The target is a transcription regulator AsnC/Lrp ligand binding domain-containing protein from a Candidatus Lokiarchaeota archaeon.

Target sequence: MKLIIINIKMTECYIFLKIQTGFVEDAVLKLKEMEEVSEANVVTGSIDAIVKVQGDDIQMISNVILKRIHRIDGIERTSTHFIVPL

Starting binder sequence: SNESKEELIERIEELLEEIEEMLEQLRKLKPTEFNDSLINLFEQLANFLEYMLDELQEGDDEEDEEDAEFMLEQLEEIFEQFEAHFKRVLAQ

Co-folded model of the target and the binder:
Amino acid sequence: MKLIIINIKMTECYIFLKIQTGFVEDAVLKLKEMEEVSEANVVTGSIDAIVKVQGDDIQMISNVILKRIHRIDGIERTSTHFIVPL
Amino acid sequence: SNESKEELIERIEELLEEIEEMLEQLRKLKPTEFNDSLINLFEQLANFLEYMLDELQEGDDEEDEEDAEFMLEQLEEIFEQFEAHFKRVLAQ
Repeated sequence: MKLIIINIKMTECYIFLKIQTGFVEDAVLKLKEMEEVSEANVVTGSIDAIVKVQGDDIQMISNVILKRIHRIDGIERTSTHFIVPL
Repeated sequence: SNESKEELIERIEELLEEIEEMLEQLRKLKPTEFNDSLINLFEQLANFLEYMLDELQEGDDEEDEEDAEFMLEQLEEIFEQFEAHFKRVLAQ
């Protein structure tokens, strides 16, 4: 069986999240359920979670951030870092 | 923030001008995977800003202006990140 590799260029980013105390686990579990989210992890340090998001372009990802991610209870701030493919 | 529709349009137009100037310089560079990827990201940013401009010029809904202001703040932060990479590519 031959694996068919299609060269699909998705736009990807990491989003660093500050989340209100008491909301971290529930917020990250909701993020994990989103189709656009490939990874969501609680982390140690000055930020509370790191999420990897993929989409067709910046517009799609920005809409996901505004309309879905920012509406999750407890999310206080996001910082979005787009991946520059090499 | 209580920015007017006209103020948001002006900010978007100024950002688009900056992006187009950077794209002009980037397109003159040697085609590498990194340079091409950076160009693509700047193009995506410009396309989204043009979409926002069209939406603002059509709408009069105050809620649309609040969403646009929030989104523009996010895109300005993204632009600052892209600008930093642009300057590294053009370092002399």

All structures and binding changes here are computed predictions, not experimental observations.

## Round 1

Binder Q81, in helix 3, hydrogen-bonds to the backbone of target T80. Does Q to G at position 81 gain or lose affinity?

It loses predicted affinity, so the starting design remains the current lead. Glycine makes no lasting contact, and binder Q44 loses its bond to target T11. New salt bridges to target R71 apparently cannot compensate.

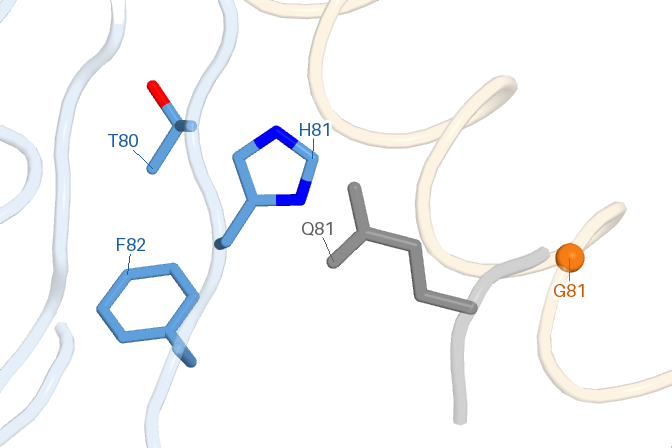
Q to G at position 81 beside target T80, H81 and F82, with the old side chain gray, the new orange and the target blue. These views use one predicted model apiece and draw its polar contacts as dashes; some don't hold up in repeat predictions, and the text doesn't count them.

## Round 2

In helix 3, binder M71 rests against target S62 and L66, and binder I78 against target F82. How do M to Q at position 71 and I to N at position 78 affect binding strength?

Predicted strength decreases. The binder shifts, Q71 bonds to the backbone of target T80, and N78 loses contact. Either polar replacement may give up useful hydrophobic packing.

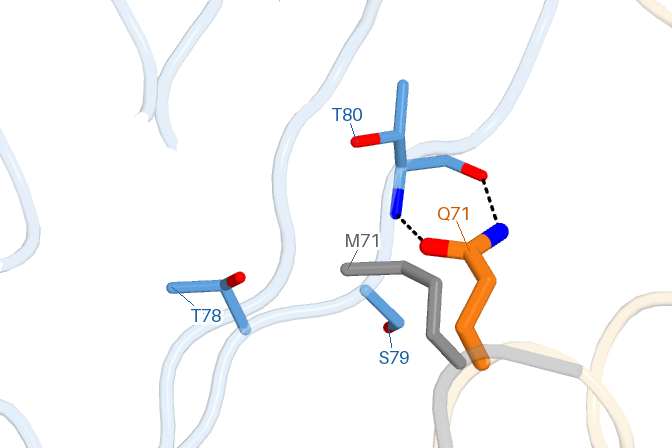
M to Q at position 71 near target T78, S79 and T80, with the old binder overlaid on the new pose.

## Round 3

Binder S37, in helix 2, touches target P85 and bonds to its backbone, while binder E77 grazes target S79. Do S to W at position 37 and E to W at position 77 affect binding?

They seem to: predicted binding weakens greatly, and no reliable placement emerges. Tryptophan may be too bulky for the serine's niche, though either substitution could be responsible.

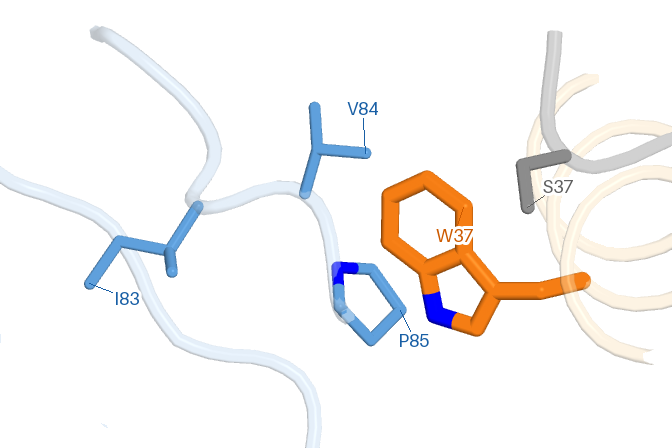
S to W at position 37 beside target I83, V84 and P85.

## Round 4

Binder M71 lies against target S62 and L66. Is there any binding penalty from M to I at position 71?

Yes, a large predicted one. I71 touches target S62 and K67, but both it and binder D67 lose target L66. Hydrophobicity alone seems insufficient here; methionine's flexible, unbranched reach probably matters.

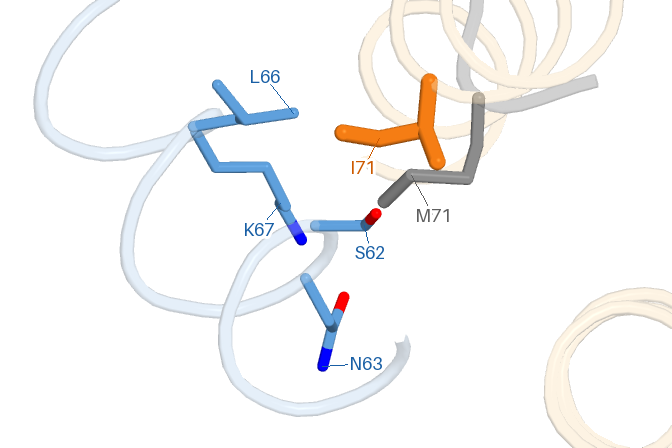
M to I at position 71 among target S62, N63, L66 and K67.

## Round 5

Binder F70 meets target L66 and H70, next to binder M71 on target S62 and L66. Do F to W at position 70 and M to T at position 71 gain or lose affinity?

The pair loses predicted affinity. W70 keeps its partners and adds target K67, but T71 only skims the surface. This fits a need for reach at 71, although tryptophan's share is unknown.

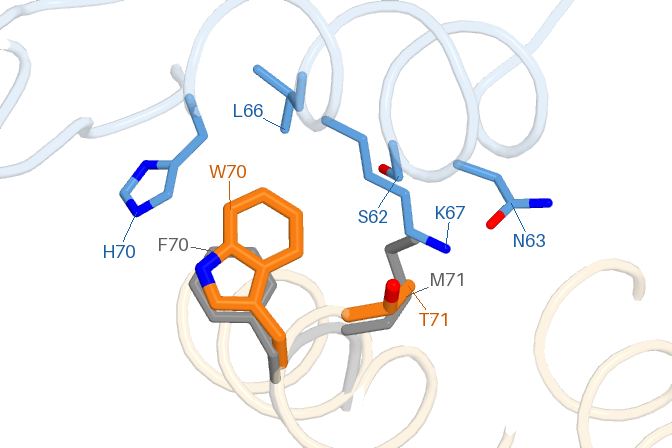
F to W at position 70 and M to T at position 71 near target S62, N63, L66, K67 and H70.

## Round 6

Binder Q44, in helix 2, sits against target D57 and I58 and bonds to T11 and the I58 backbone. Binder Q74 brushes target T78. What is the impact of Q to N at position 44 with Q to S at position 74?

Predicted strength falls sharply, leaving no dependable model of the complex. Asparagine may be too short to make Q44's bonds, but its effect is not isolated.

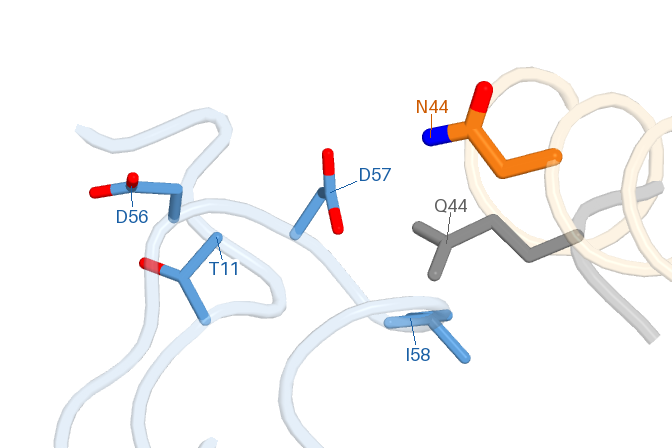
Q to N at position 44 near target T11, D57 and I58.

## Round 7

Binder L45 grazes target I58, while binder F82 nestles against target I58 and F82. Do L to Y at position 45 and F to N at position 82 alter binding?

Apparently so: predicted binding is much weaker, and the binder's placement is uncertain. Crowding from tyrosine or loss of the hydrophobic ring at 82 could explain it.

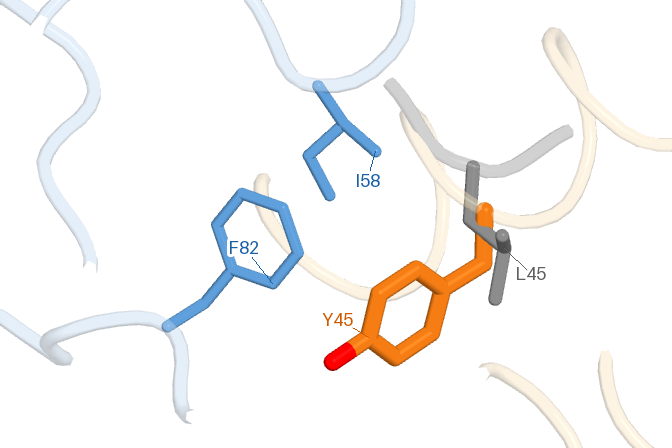
L to Y at position 45 near target I58 and F82.

## Round 8

Binder L72, in helix 3, has no lasting target contact. Does L to V at position 72 carry a penalty?

No, it brings a predicted bonus and joins the current lead. Valine also stays clear of the target, so contacts do not explain the gain.

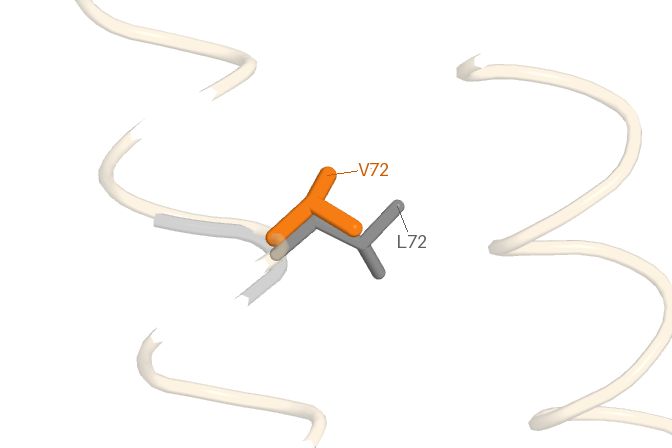
L to V at position 72, with no target residue close enough to draw.

## Round 9

Binder D67 touches target L66 and now forms a salt bridge with target R71; binder E77 brushes target T78. Does affinity rise or fall with D to W at position 67 and E to Y at position 77?

Predicted affinity falls steeply. W67 spreads over target S62, L66, K67 and H70 and bonds to N63, while Y77 makes no steady contact. Binder D67's salt bridge is gone, as is Q44's bond to target T11, suggesting that added bulk unsettles the wider fit.

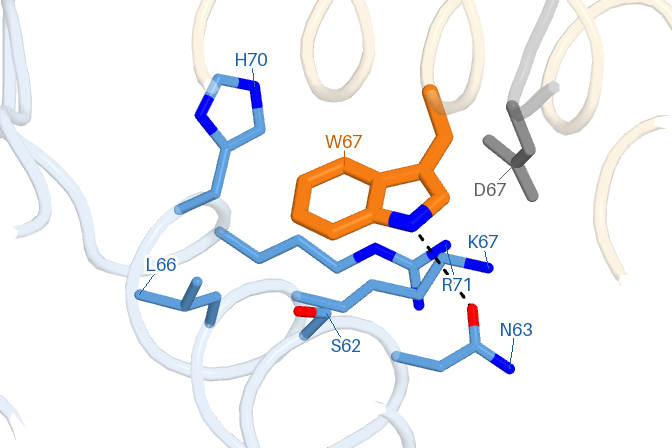
D to W at position 67 among target S62, N63, L66, K67, H70 and R71.

## Round 10

Binder Y51 leans on target Q59, and binder Q81 touches target H81 and bonds to the T80 backbone. What do Y to F at position 51 and Q to I at position 81 do to binding strength?

They greatly reduce it in the prediction, which settles on no trustworthy pose. Like glycine, isoleucine cannot supply Q81's side-chain hydrogen bond, a plausible but unproven cause.

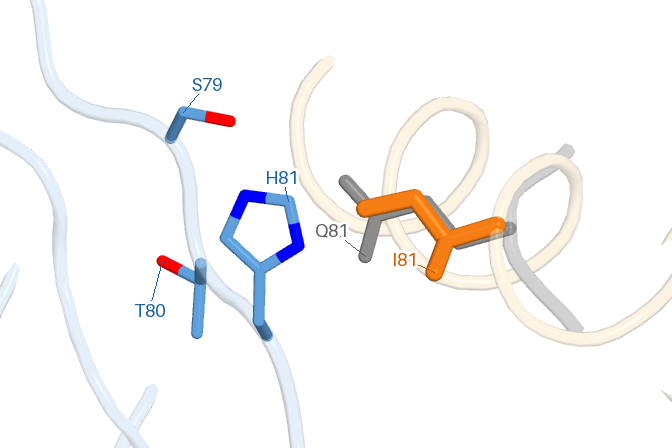
Q to I at position 81, overlaid on the earlier pose beside target S79, T80 and H81.

## Round 11

Binder E33 skims target P85 and L86, and binder F82 contacts target I58 and F82. Is binding affected by E to Q at position 33 and F to E at position 82?

It seems so: modelled binding weakens greatly. Q33 settles against target L86, but E82 loses contact, and binder Q44's bond to target T11 disappears. As in round 7, a polar residue at 82 probably suits this hydrophobic patch poorly.

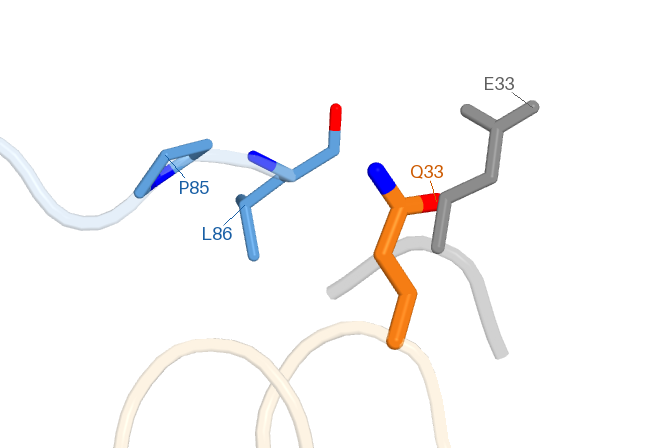
E to Q at position 33 beside target P85 and L86.

## Round 12

Binder E13, in helix 1, makes no steady target contact. Is there a cost to E to K at position 13?

Essentially none is predicted, and no bonus either, so the current lead stands. Lysine also misses the target, likely making the charge reversal unimportant.

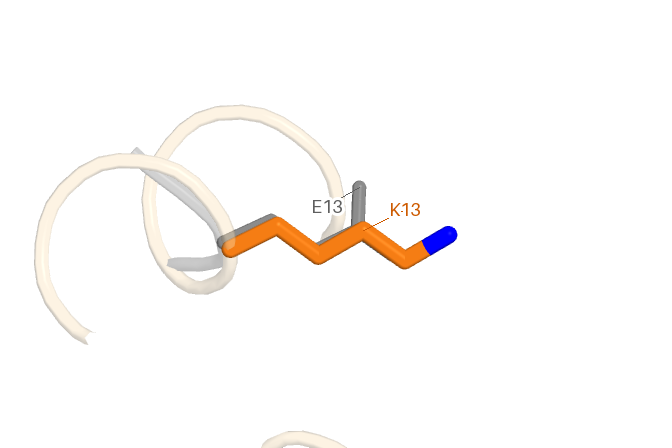
E to K at position 13, with no target residue close enough to draw.

## Round 13

Binder S4 and K28, in helix 1, both lack lasting target contacts. Do S to V at position 4 and K to A at position 28 gain or lose affinity?

They gain predicted affinity, and both enter the current lead. Neither new residue engages the target. Elsewhere, binder F70 reaches target I65 and binder E77 pairs with target R77, while binder L38 leaves target V84. The benefit is presumably indirect.

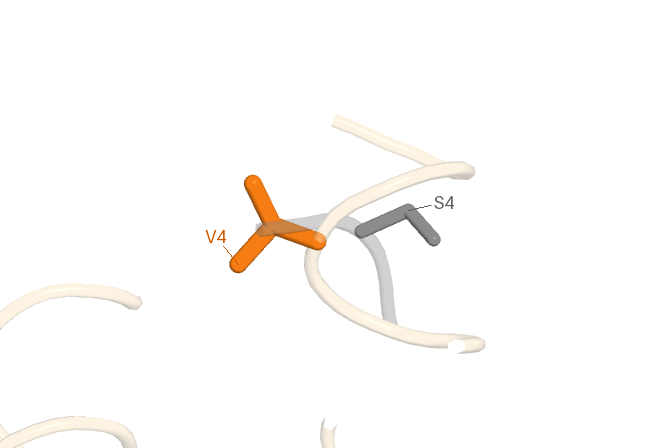
S to V at position 4, with no target residue close enough to draw.

## Round 14

Binder E33, in helix 2, now rests on target L86, while binder L75, in helix 3, grazes target S62. How does binding respond to E to P at position 33 and L to Q at position 75?

Predicted strength increases, and both are carried forward. P33 keeps target L86, Q75 hydrogen-bonds to target S62, and binder M71 adds target N63. Proline's nonpolar ring may suit leucine, and glutamine gives serine a polar partner, but the credit cannot be divided.

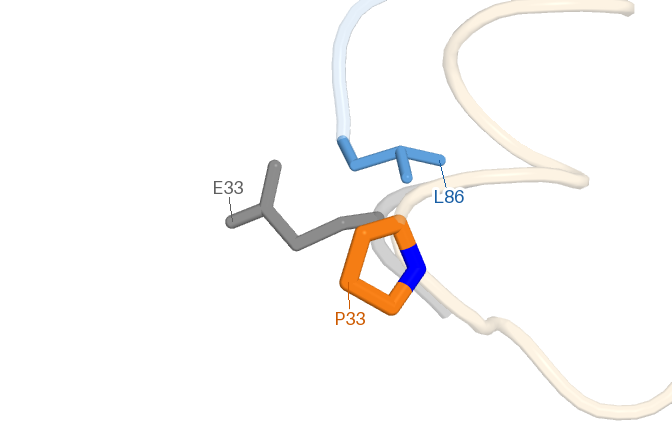
E to P at position 33 beside target L86.

## Round 15

Binder E13 lies off the interface, and binder Y51 rests against target Q59. Do E to K at position 13 and Y to I at position 51 affect binding?

They don't appear to in the prediction, and neither is kept. K13 stays clear, I51 only brushes target Q59, and binder L41 loses target F82. The ring at 51 seems dispensable, which points toward position 81 in round 10.

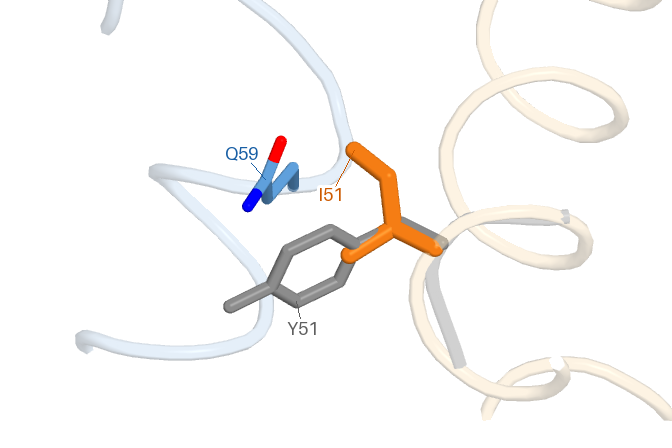
Y to I at position 51 beside target Q59.

## Round 16

Binder L41, in helix 2, contacts target F82 and V84, and binder E77 skims target R77 and T78. Any penalty from L to Y at position 41 and E to K at position 77?

Yes, a predicted penalty. Y41 keeps its partners, adds target T11, I58, I83 and P85, and bonds to the I83 backbone. However, K77 loses contact, binder S37 leaves target V84, and binder Y51 leaves target Q59. Tyrosine may displace its neighbours, or target R77 may repel lysine.

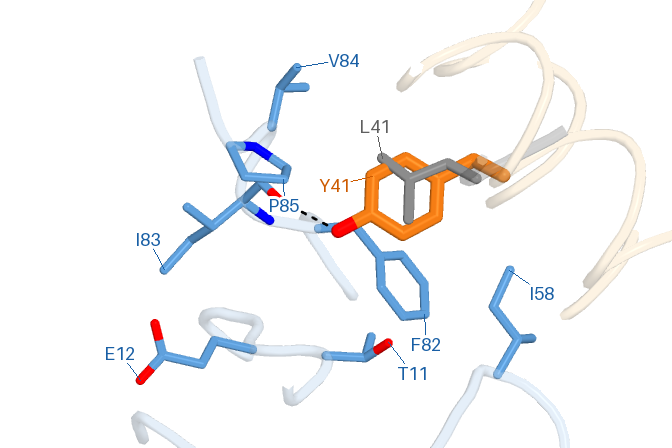
L to Y at position 41 among target T11, I58, F82, I83, V84 and P85.

## Round 17

Neither binder K5, in helix 1, nor binder E63, in helix 3, holds a steady target contact. Is affinity gained or lost with K to R at position 5 and E to L at position 63?

Neither; predicted affinity is about the same, and the current lead stays. Both replacements remain off the interface, which probably explains the tolerance.

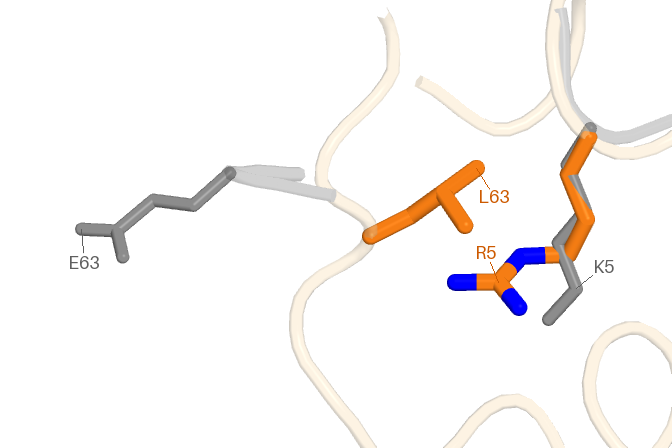
K to R at position 5 and E to L at position 63, with the old binder overlaid on the new pose and no target residue close enough to draw.

## What the predictions favor

The best design comes from round 14 and carries V4, A28, P33, V72 and Q75. It is predicted to bind far better than the start, with a confidently modelled interface.

Final binder sequence: SNEVKEELIERIEELLEEIEEMLEQLRALKPTPFNDSLINLFEQLANFLEYMLDELQEGDDEEDEEDAEFMVEQQEEIFEQFEAHFKRVLAQ

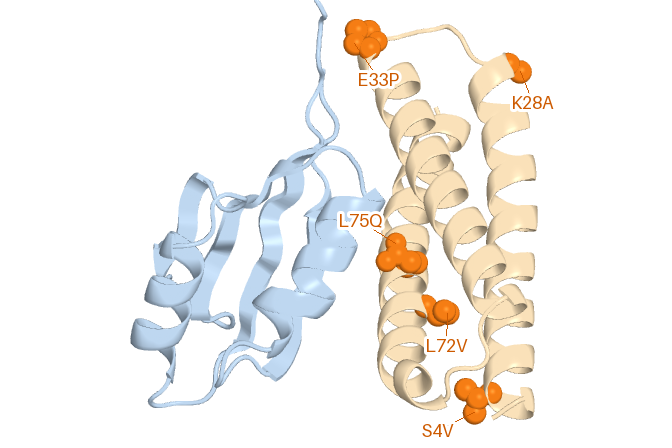
The final complex, with the target pale blue, the binder pale orange and the substituted side chains as orange spheres.

The predictions favor hydrophobic side chains over the target's nonpolar patches. Binder P33, F34 and L41 cover the target's F82 to L86 stretch, binder I78 and F82 meet target F82, and binder F82 also reaches I58. Along the target's helix, binder F48 lies against Q59 and S62, while binder F70 and the long, flexible M71 cover L66.

Polar partners of suitable length complete the modelled fit. Binder S37, Q44 and Q81 bond to the target backbone at P85, I58 and T80, respectively. Binder Q44 also bonds to target T11, binder Q75 to target S62, and the acidic binder D67 pairs with target R71.

The predictions most directly disfavor isoleucine at binder position 71 and glycine at 81. Paired substitutions also caution against shortening 44, making 78 or 82 polar, replacing E77, or putting bulky aromatics at 37, 41, 45 or 67, even where they add contacts.